# Mutating a helical minibinder against a putative viral minor tail protein

The target is a putative minor tail protein from a viral metagenome, and the sequence used here may be just one domain of it.

Target sequence: MKVEISQSDLNEAKFMLAGIKGAYPRVLTRSINKALTGARTDAVNEIAKDLNLTKTRIRKDFSTINANYSTLSGKLVSTGKPVGLIEFKARQTKKGTGFQVKKTGKRTVISSAFIQTSNTAKNVFIRKRISGKKRVARLPIERLSGPRIQDIYAKPEIYDATRGSGLARMAKEFDRLLDMELKKL

Starting binder, 68 residues: DEESEEERERRKELAYKVSLEILKELGGNEFLFNLLNRQILKNFGVKDEEDKREVYERVIEEYEREQQ

The two are predicted to dock like this:
């Protein structure tokens, strides 16, 4: 059977094509950028289940590279230095500095650690003792840190889940926005 | 009521034509194409899953042929 296409059908196809070409860069850009916002939230929430950190502190080490009409792509990026132990619910106690790195772990106390303000920021420190040397009052101190946020984000169960939910958010928003644009035709 | 075989084939042909031009616009990006193609198929009334696969495969085959 040969397929016969009416002029009305050809006009419908041309109209649809023009509508899609006119709308899809904006729809895609909006969809990607909304999905990046949701993916950042999803990643922060997943990491907060693992680490005993505020979501605000976790979010600080995430940024987005938003899509625009020319790139039509975006990224969720995690980068930063190891998180200071002060951020893990650190508290000075009679026995030393207590803190808890993992949400489900136990608190740890380091007897030689102390909390001190340095350069306008409070941190947990420890004095290093060099073997074989007489103790001196001005021994060097070391800032104590836990993991980096990007290293937790890189765990397959977190990264893959965040990527999957981000792509699903983008596909859903894209379909919704494009449907709205095509209904205007 | 059942659409005629001629009408069904017409809808598939129209969807094919639009989808091929869109895949060219996207430079062969299959992820973005799959998103747009869902709406193209919906708007031309291509609902049967086998028909959708037929249109999709035909678009990909023709696109690849043109890239040689």
């Amino acid at each position: 059977m040969k397929v016969e296409i009416s002029q009305s059908d050809l006009n419908e196809a041309k109209f649809m094509l023009a509508g899609i070409k006119g709308a899809y860069p904006r729809v895609l850009t909006r969809s990607i950028n909304k999905a990046l916002t949701g993916a950042r939230t999803d990643a922060v929430n997943e990491i907060a289940k693992d680490l005993n950190l505020t979501k605000t502190r976790i979010r600080k080490d995430f940024s987005t590279i938003n899509a625009n009409y020319s790139t039509l792509s975006g990224k969720l990026v995690s980068t930063g230095k190891p998180v200071g132990l002060i951020e893990f619910k650190a508290r000075q106690t009679k026995k030393g500095t207590g803190f808890q790195v993992k949400k489900t772990g136990k608190r740890t106390v380091i007897s030689s650690a102390f909390i001190q303000t340095s350069n306008t920021a409070k941190n947990v420190f420890i004095r290093k003792r060099i073997s074989g040397k007489k103790r001196v009052a001005r021994l060097p101190i070391e800032r104590l840190s836990g993991p980096r946020i990007q290293d937790i984000y890189a765990k397959p169960e977190i990264y893959d889940a965040t990527r999957g939910s981000g792509l699903a958010r983008m596909a859903k928003e894209f379909d919704r926005l494009l449907d709205m644009e095509l209904k205007k035709l | 009521d059942e659409e005629s075989e001629e009408e069904r084939e017409r809808r598939k042909e129209l969807a094919y034509k639009v989808s091929l031009e869109i895949l060219k616009e996207l430079g062969g990006n299959e992820f973005l194409f799959n998103l747009l193609n869902r709406q193209i198929l919906k708007n031309f009334g291509v609902k049967d899953e086998e028909d959708k696969r037929e249109v999709y495969e035909r678009v990909i085959e023709e696109y690849e042929r043109e890239q040689q």

The site is mostly helical and draws on both ends of the target chain. The N-terminal part contributes loop residues M1, V3 and I5, then a helical stretch that includes A13, M16, L17, I20, K21, Y24 and L28. The C-terminal part contributes L167, M170, A171, F174, L178 and L182. Much of this surface is hydrophobic, with the acidic D9, E12, D175 and D179 set among the nonpolar side chains.

Helix 1 of the binder lies along the N-terminal part, while helix 2 touches both. Every structure and every change in binding described here is computed, not measured. Each candidate is built from the current lead and compared with it, beginning with the starting binder.

## E5T

Binder E5, early in helix 1, has no steady contact with the target. Judged against the current lead, the E5T variant's predicted hold is neither firmer nor looser. Threonine finds no lasting partner either, which probably explains why losing the charge matters so little. The mutation is not kept.

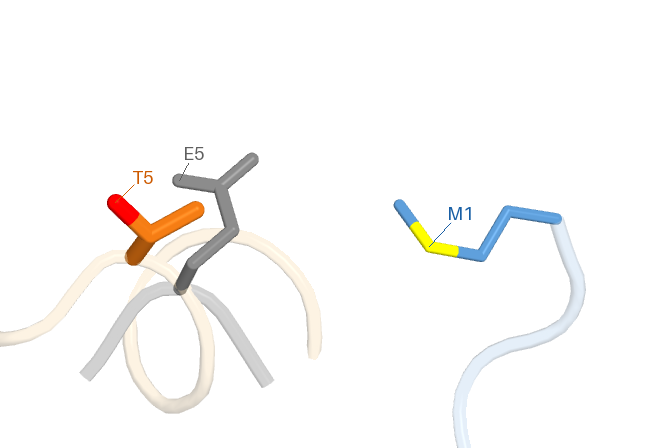
The E5T mutation near target M1, with the old side chain in gray, the new one in orange and the target in blue. Throughout, dashed lines are the polar contacts of just the one model drawn; the text follows the consensus of the predictions, so the two can differ.

## Q39P

Binder Q39, in helix 2, hydrogen-bonds to target D175, including its backbone, and rests against target L178 and D179. With Q39P, the binder is predicted to underperform the current lead.

Proline retains only the contact with target L178, and binder F44 loses touch with target E12. Proline cannot donate a hydrogen bond and tends to bend a helix, so both lost polar contacts and backbone strain may contribute. Q39 stays.

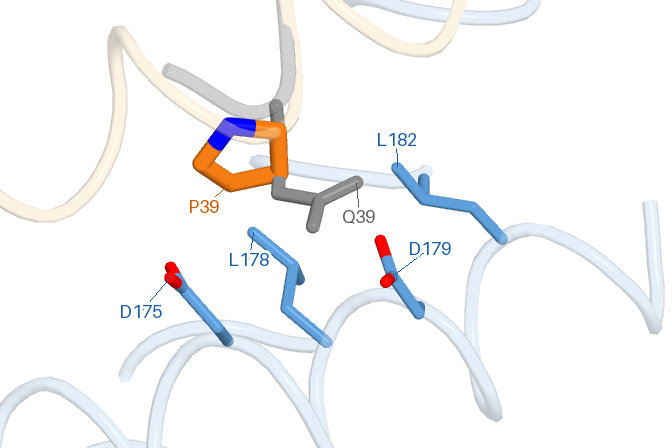
Q39P with target D175, L178, D179 and L182.

## I22Y

Binder I22, in helix 1, sits against target L17 and I20. After I22Y, the modelled interface is plausibly far less stable. The complex has no reliable predicted arrangement, so there are no new contacts to read. My inference is that this aliphatic patch fits isoleucine closely and cannot accommodate a large ring with a polar tip. The candidate is dropped.

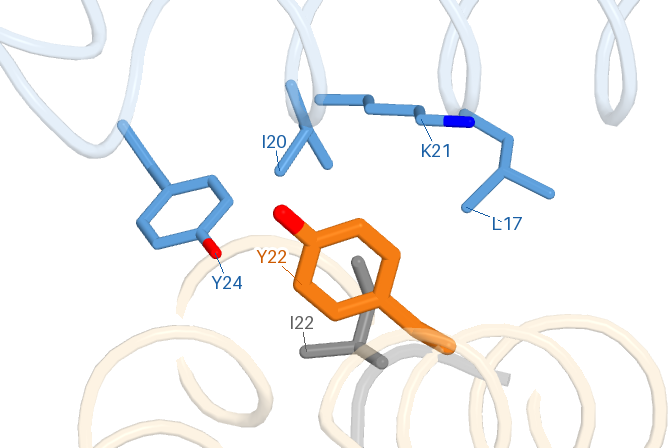
I22Y with target L17, I20, K21 and Y24.

## V18P

One turn earlier in helix 1, binder V18 touches target A13 and L17. Against the current lead, V18P is predicted to hold the target more loosely.

Proline only grazes target L17, and the losses spread. Binder I22 leaves target I20, binder F44 leaves target E12, and binder Q39 gives up one of its hydrogen bonds to target D175. Changes in both helices suggest that a mid-helix proline disturbs how the whole binder sits. Valine is retained.

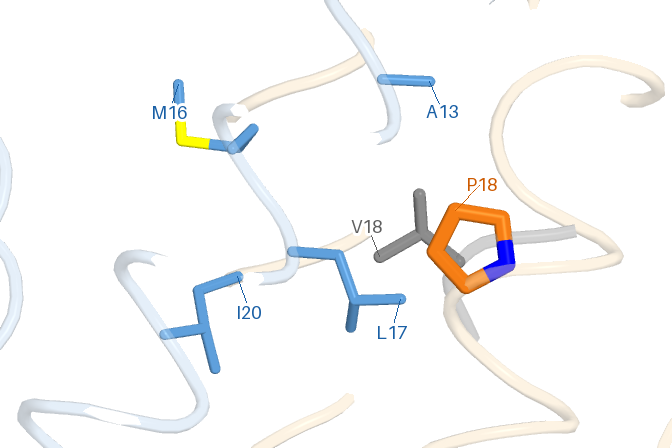
V18P with target A13, M16, L17 and I20.

## Q39F

This candidate puts an aromatic ring where binder Q39 hydrogen-bonds to target D175 and touches target L178 and D179. The Q39F binder is computed to underperform the current lead.

Phenylalanine lies against all of those residues and reaches target L182, while binder R38 gains a hydrogen bond to the backbone of target A171. However, the glutamine's hydrogen bonds are gone, as is the salt bridge from binder K42 to target D179. Together with Q39P, this suggests that hydrogen bonding at this acidic spot is worth more than added nonpolar surface. The lead keeps its glutamine.

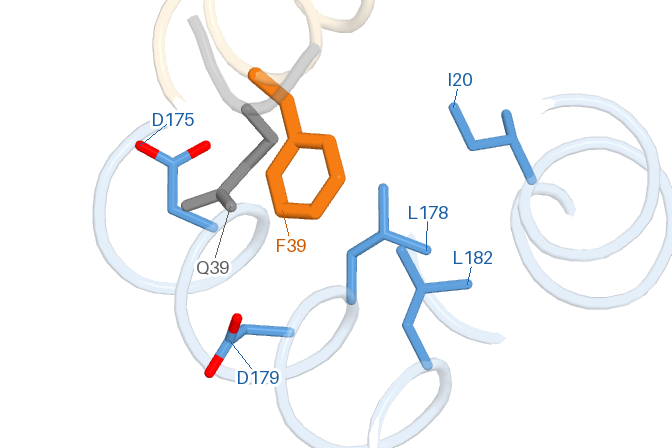
Q39F with target I20, D175, L178, D179 and L182.

## L35Y

Binder L35, in helix 2, nestles against target A171 and F174. The interface after L35Y is predicted to be much less stable.

Tyrosine keeps both partners and adds target M170, but binder Q39 loses its hydrogen bond to the backbone of target D175. The small target alanine probably lets the helices approach closely, and a bulkier residue may wedge them apart even while touching more of the target. The mutation is discarded.

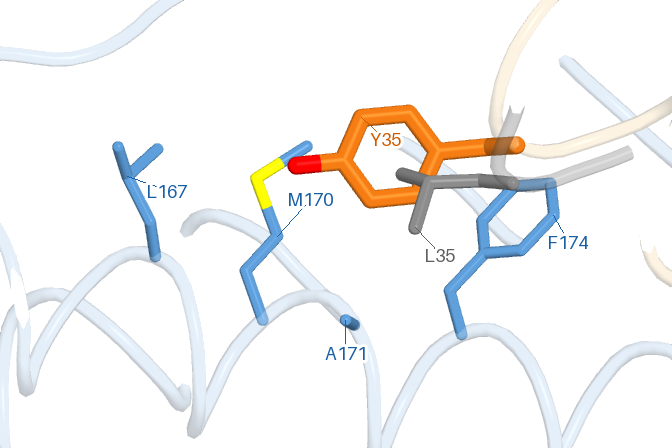
L35Y with target L167, M170, A171 and F174.

## L36A

Next door, binder L36 contacts the aromatic rings of target Y24 and F174, linking the two parts of the site. Compared with the current lead, L36A has a far looser predicted hold. No trustworthy placement of the binder emerges. Cutting leucine back to a methyl group presumably leaves a cavity in the middle of the hydrophobic interface, and the mutation goes no further.

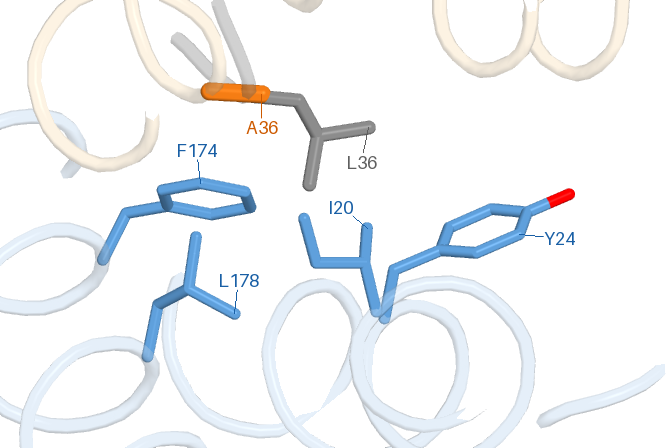
L36A with target I20, Y24, F174 and L178.

## L35E

Here a carboxylate replaces the binder leucine that lies against target A171 and F174. In the prediction, L35E falls far short of the current lead.

Glutamate touches the same residues, so contacts alone do not explain the drop. The likely cost is stripping water from a charge in a nonpolar spot that offers no countercharge. Taken with L35Y, the position appears sensitive to both size and polarity, and leucine stays.

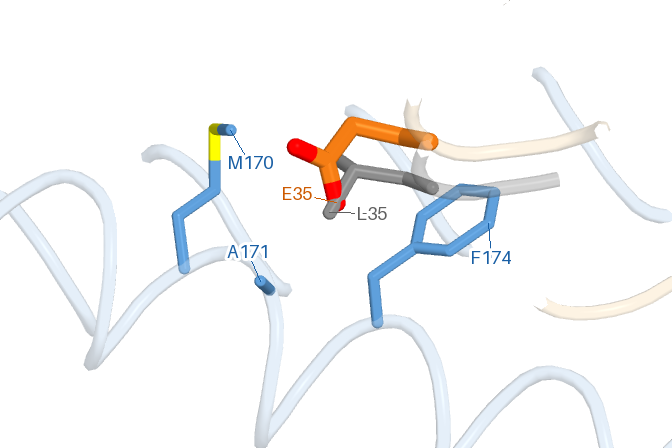
L35E with target M170, A171 and F174.

## E21D+I22V

In helix 1, binder E21 leans on target L17, and binder I22 touches target L17 and I20. With both side chains shortened in E21D+I22V, the modelled interface is plausibly less stable.

Aspartate still meets target L17, but valine reaches only target I20, and binder F31 loses target L167. Thinner coverage of the hydrophobic patch is a reasonable explanation, as is the weaker helix preference of both new residues. Their effects cannot be separated, and neither is kept.

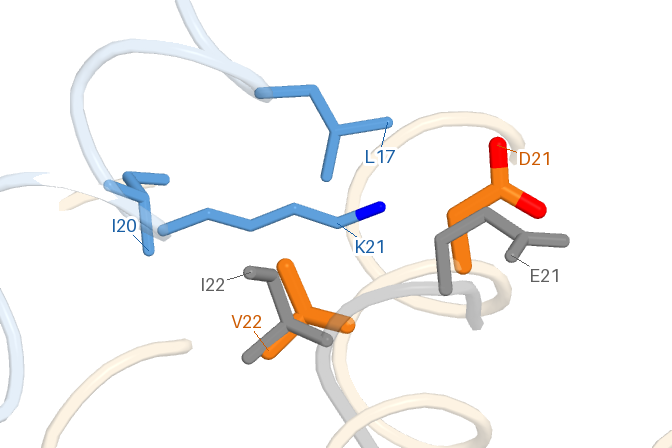
E21D+I22V with target L17, I20 and K21.

## E13Q+F31M

Binder E13, in helix 1, touches target I5, while binder F31, in helix 2, covers target L167 and M170. Set beside the current lead, E13Q+F31M is predicted to grip about equally well.

Glutamine preserves the contact with target I5, whereas methionine only brushes target L167. Unless the mutations offset each other, neither the charge at binder position 13 nor the ring at 31 seems essential. The lead is unchanged.

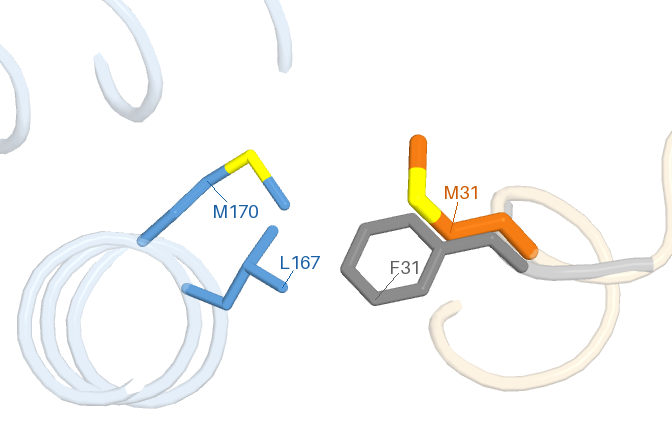
F31M with target L167 and M170.

## L14N

Binder L14, in helix 1, lies against target I5 and D9, where the N-terminal loop gives way to helix. The L14N binder is expected to underperform the current lead. Asparagine makes only glancing contact with either residue. It is polar and a poorer helix former, and it probably cannot cover the target isoleucine as leucine does. L14 remains.

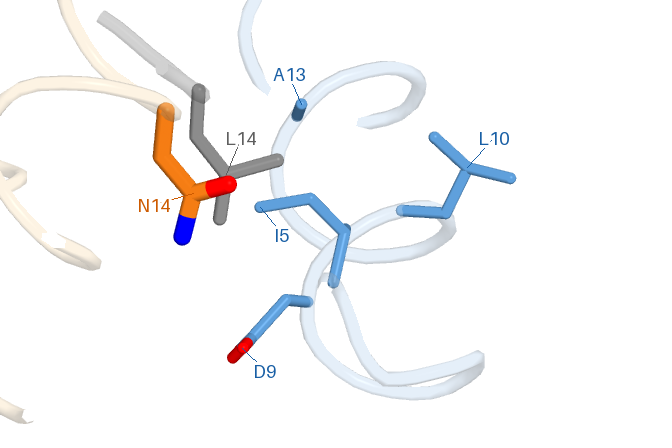
L14N with target I5, D9, L10 and A13.

## E25D+L26V

Toward the end of helix 1, binder E25 only skims target K21 and Y24, and binder L26 rests on target Y24. After E25D+L26V, the predicted interface is plausibly more stable.

Aspartate settles against target K21, forms a salt bridge with it and hydrogen-bonds to target Y24. Valine maintains the contact with that tyrosine. Binder L32 gains target Y24 and F174, although binder R10 lets go of target V3. The shorter side chains may allow a closer approach and place the carboxylate well, but neither mutation can be credited alone. Both are carried forward, and this candidate becomes the current lead.

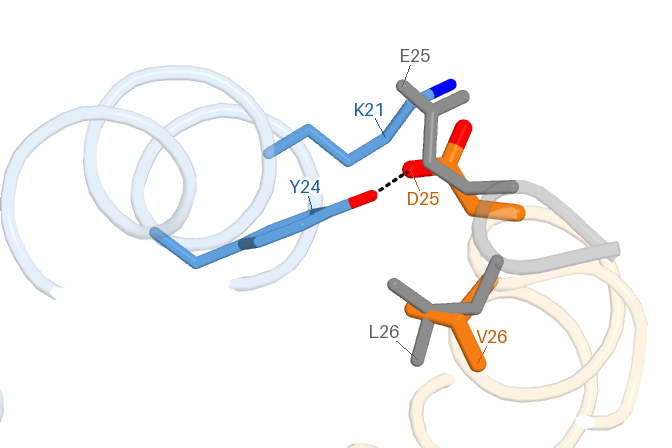
E25D+L26V with target K21 and Y24.

## I22L+F44Y

In the current lead, binder I22 touches target L17 and I20, and binder F44, in helix 2, touches target E12 and M16. Relative to that lead, the computed hold of I22L+F44Y is far looser.

Leucine keeps only target L17, and tyrosine only target M16. Binder D25 loses its hydrogen bond to target Y24, binder E21 leaves target L17, and binder R10 trades target D9 for V3. New contacts from binder K17 to target I5 and binder L36 to target I20 apparently do not compensate. Altered branching or the added hydroxyl could be shifting the binder, and this pair cannot tell us which. Both are dropped.

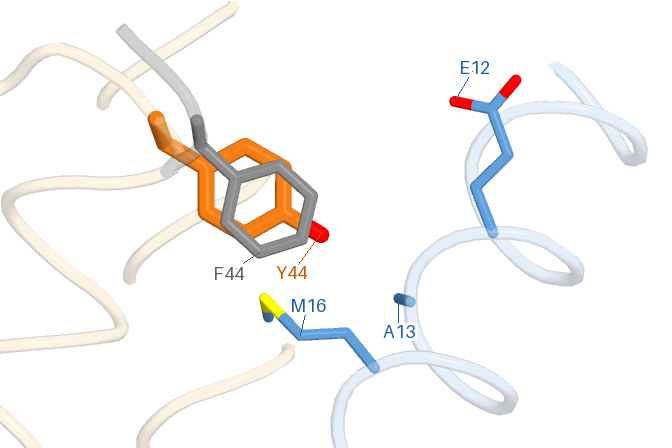
F44Y with target E12, A13 and M16.

## L35W

This mutation places the largest side chain where binder L35 meets target A171 and F174. The L35W binder is predicted to underperform the current lead by a wide margin, and its position on the target cannot be modelled with confidence. Alongside tyrosine and glutamate, the result points to a snug, nonpolar space suited to leucine, which is retained.

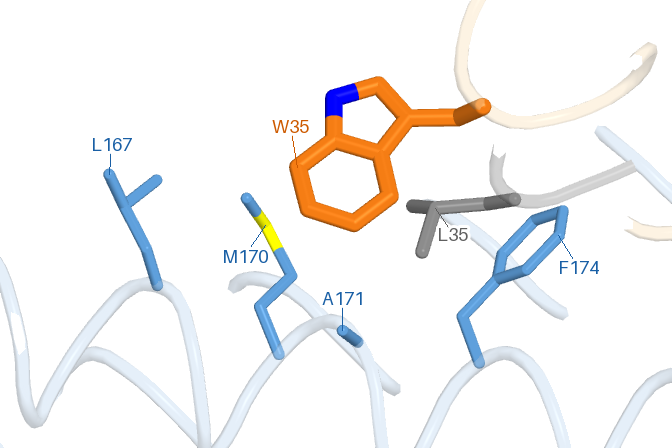
L35W with target L167, M170, A171 and F174.

## V26E

Binder V26 sits against target Y24. The interface after V26E is computed to be far less stable.

Glutamate stays in contact with the tyrosine and hydrogen-bonds to it, but binder D25 loses its own hydrogen bond there. Binder I22 also leaves target I20, and binder L32 leaves target L28. The new carboxylate may compete with its neighbor while unsettling the hydrophobic packing that leucine or valine supports. The lead keeps V26.

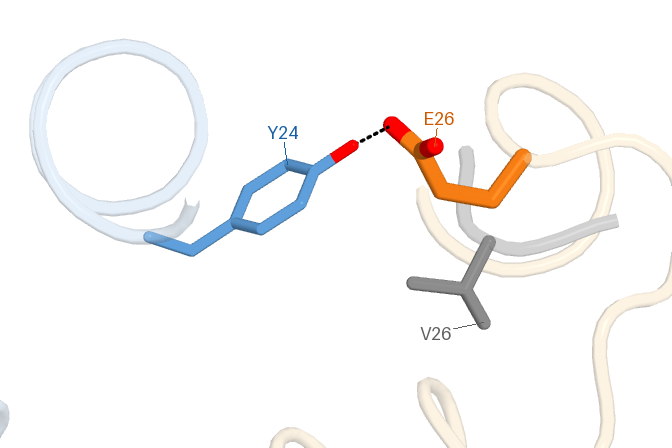
V26E with target Y24.

## L36I

Binder L36 spans target Y24 and F174, and L36I changes its branching without changing its size. Judged against the current lead, the variant's predicted hold is firmer.

Isoleucine keeps both aromatic partners and also reaches target L178. Read with L36A, this suggests that the position needs hydrophobic bulk and that isoleucine distributes it better. The mutation joins E25D+L26V in the current lead.

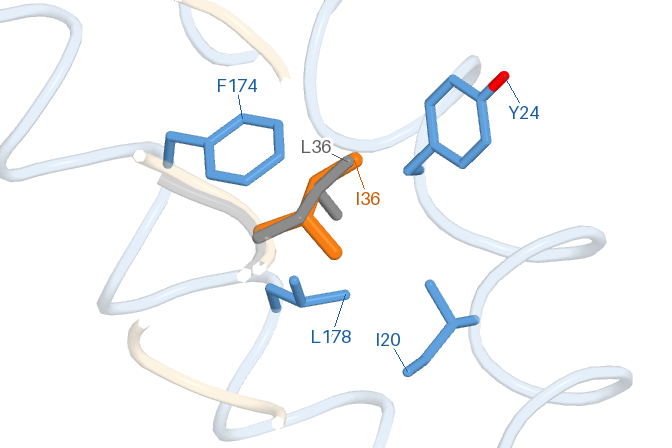
L36I with target I20, Y24, F174 and L178.

## E9Q+N43Q

Binder E9, in helix 1, touches target V3, and binder N43, in helix 2, touches target M16. With E9Q+N43Q, the binder is predicted to perform much like the current lead.

Binder Q9 only brushes target M1 and V3, while the longer Q43 keeps target M16 and extends to L182. These peripheral changes may cancel, or both may be unimportant. Neither is adopted.

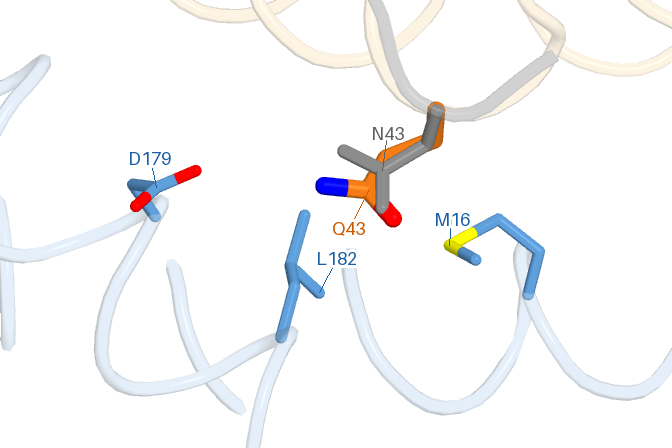
N43Q with target M16, D179 and L182.

## The final design

The best design overall carries E25D+L26V+L36I. It is predicted to bind far better than the starting binder, and its interface is modelled with confidence.

Final sequence: DEESEEERERRKELAYKVSLEILKDVGGNEFLFNLINRQILKNFGVKDEEDKREVYERVIEEYEREQQ

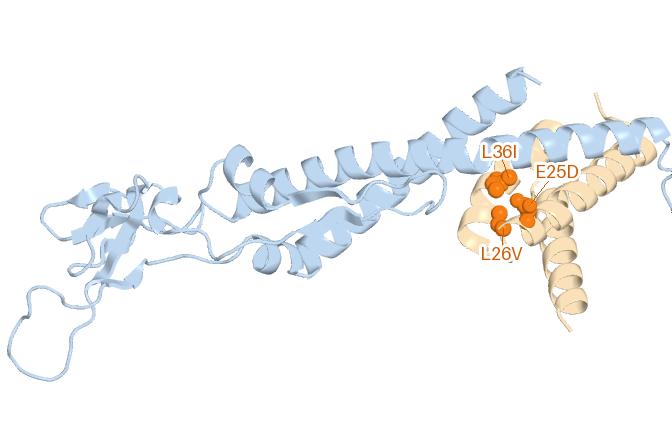
The final complex, with the target in pale blue, the binder in pale orange and the side chains of E25D+L26V+L36I as orange spheres.

## What this target wants from a binder

The predictions favor a closely fitted aliphatic center. In binder helix 2, that means isoleucine at 36 against target Y24, F174 and L178, and leucine at 35 against target M170, A171 and F174, with binder L32 alongside. In helix 1, binder L14, V18 and I22 cover the strip from target I5 to I20, and a nonpolar residue at 26 meets target Y24.

Around that center, the models favor specific polar partners. Binder D25, introduced together with V26, pairs with target K21 and Y24. Binder Q39 hydrogen-bonds to target D175, while binder R38 and K42 form salt bridges with target D175 and D179, respectively. Binder positions 5, 9, 13, 31 and 43 appear more forgiving, though all but 5 are tested only in pairs.

The predictions argue against proline within the contacting helices, large rings at binder positions 22 and 35, carboxylates at 26 and 35, asparagine at 14, alanine at 36, and loss of hydrogen bonding at 39. An extra contact seems to help only when the side chain fits its surroundings and leaves the neighboring interactions intact.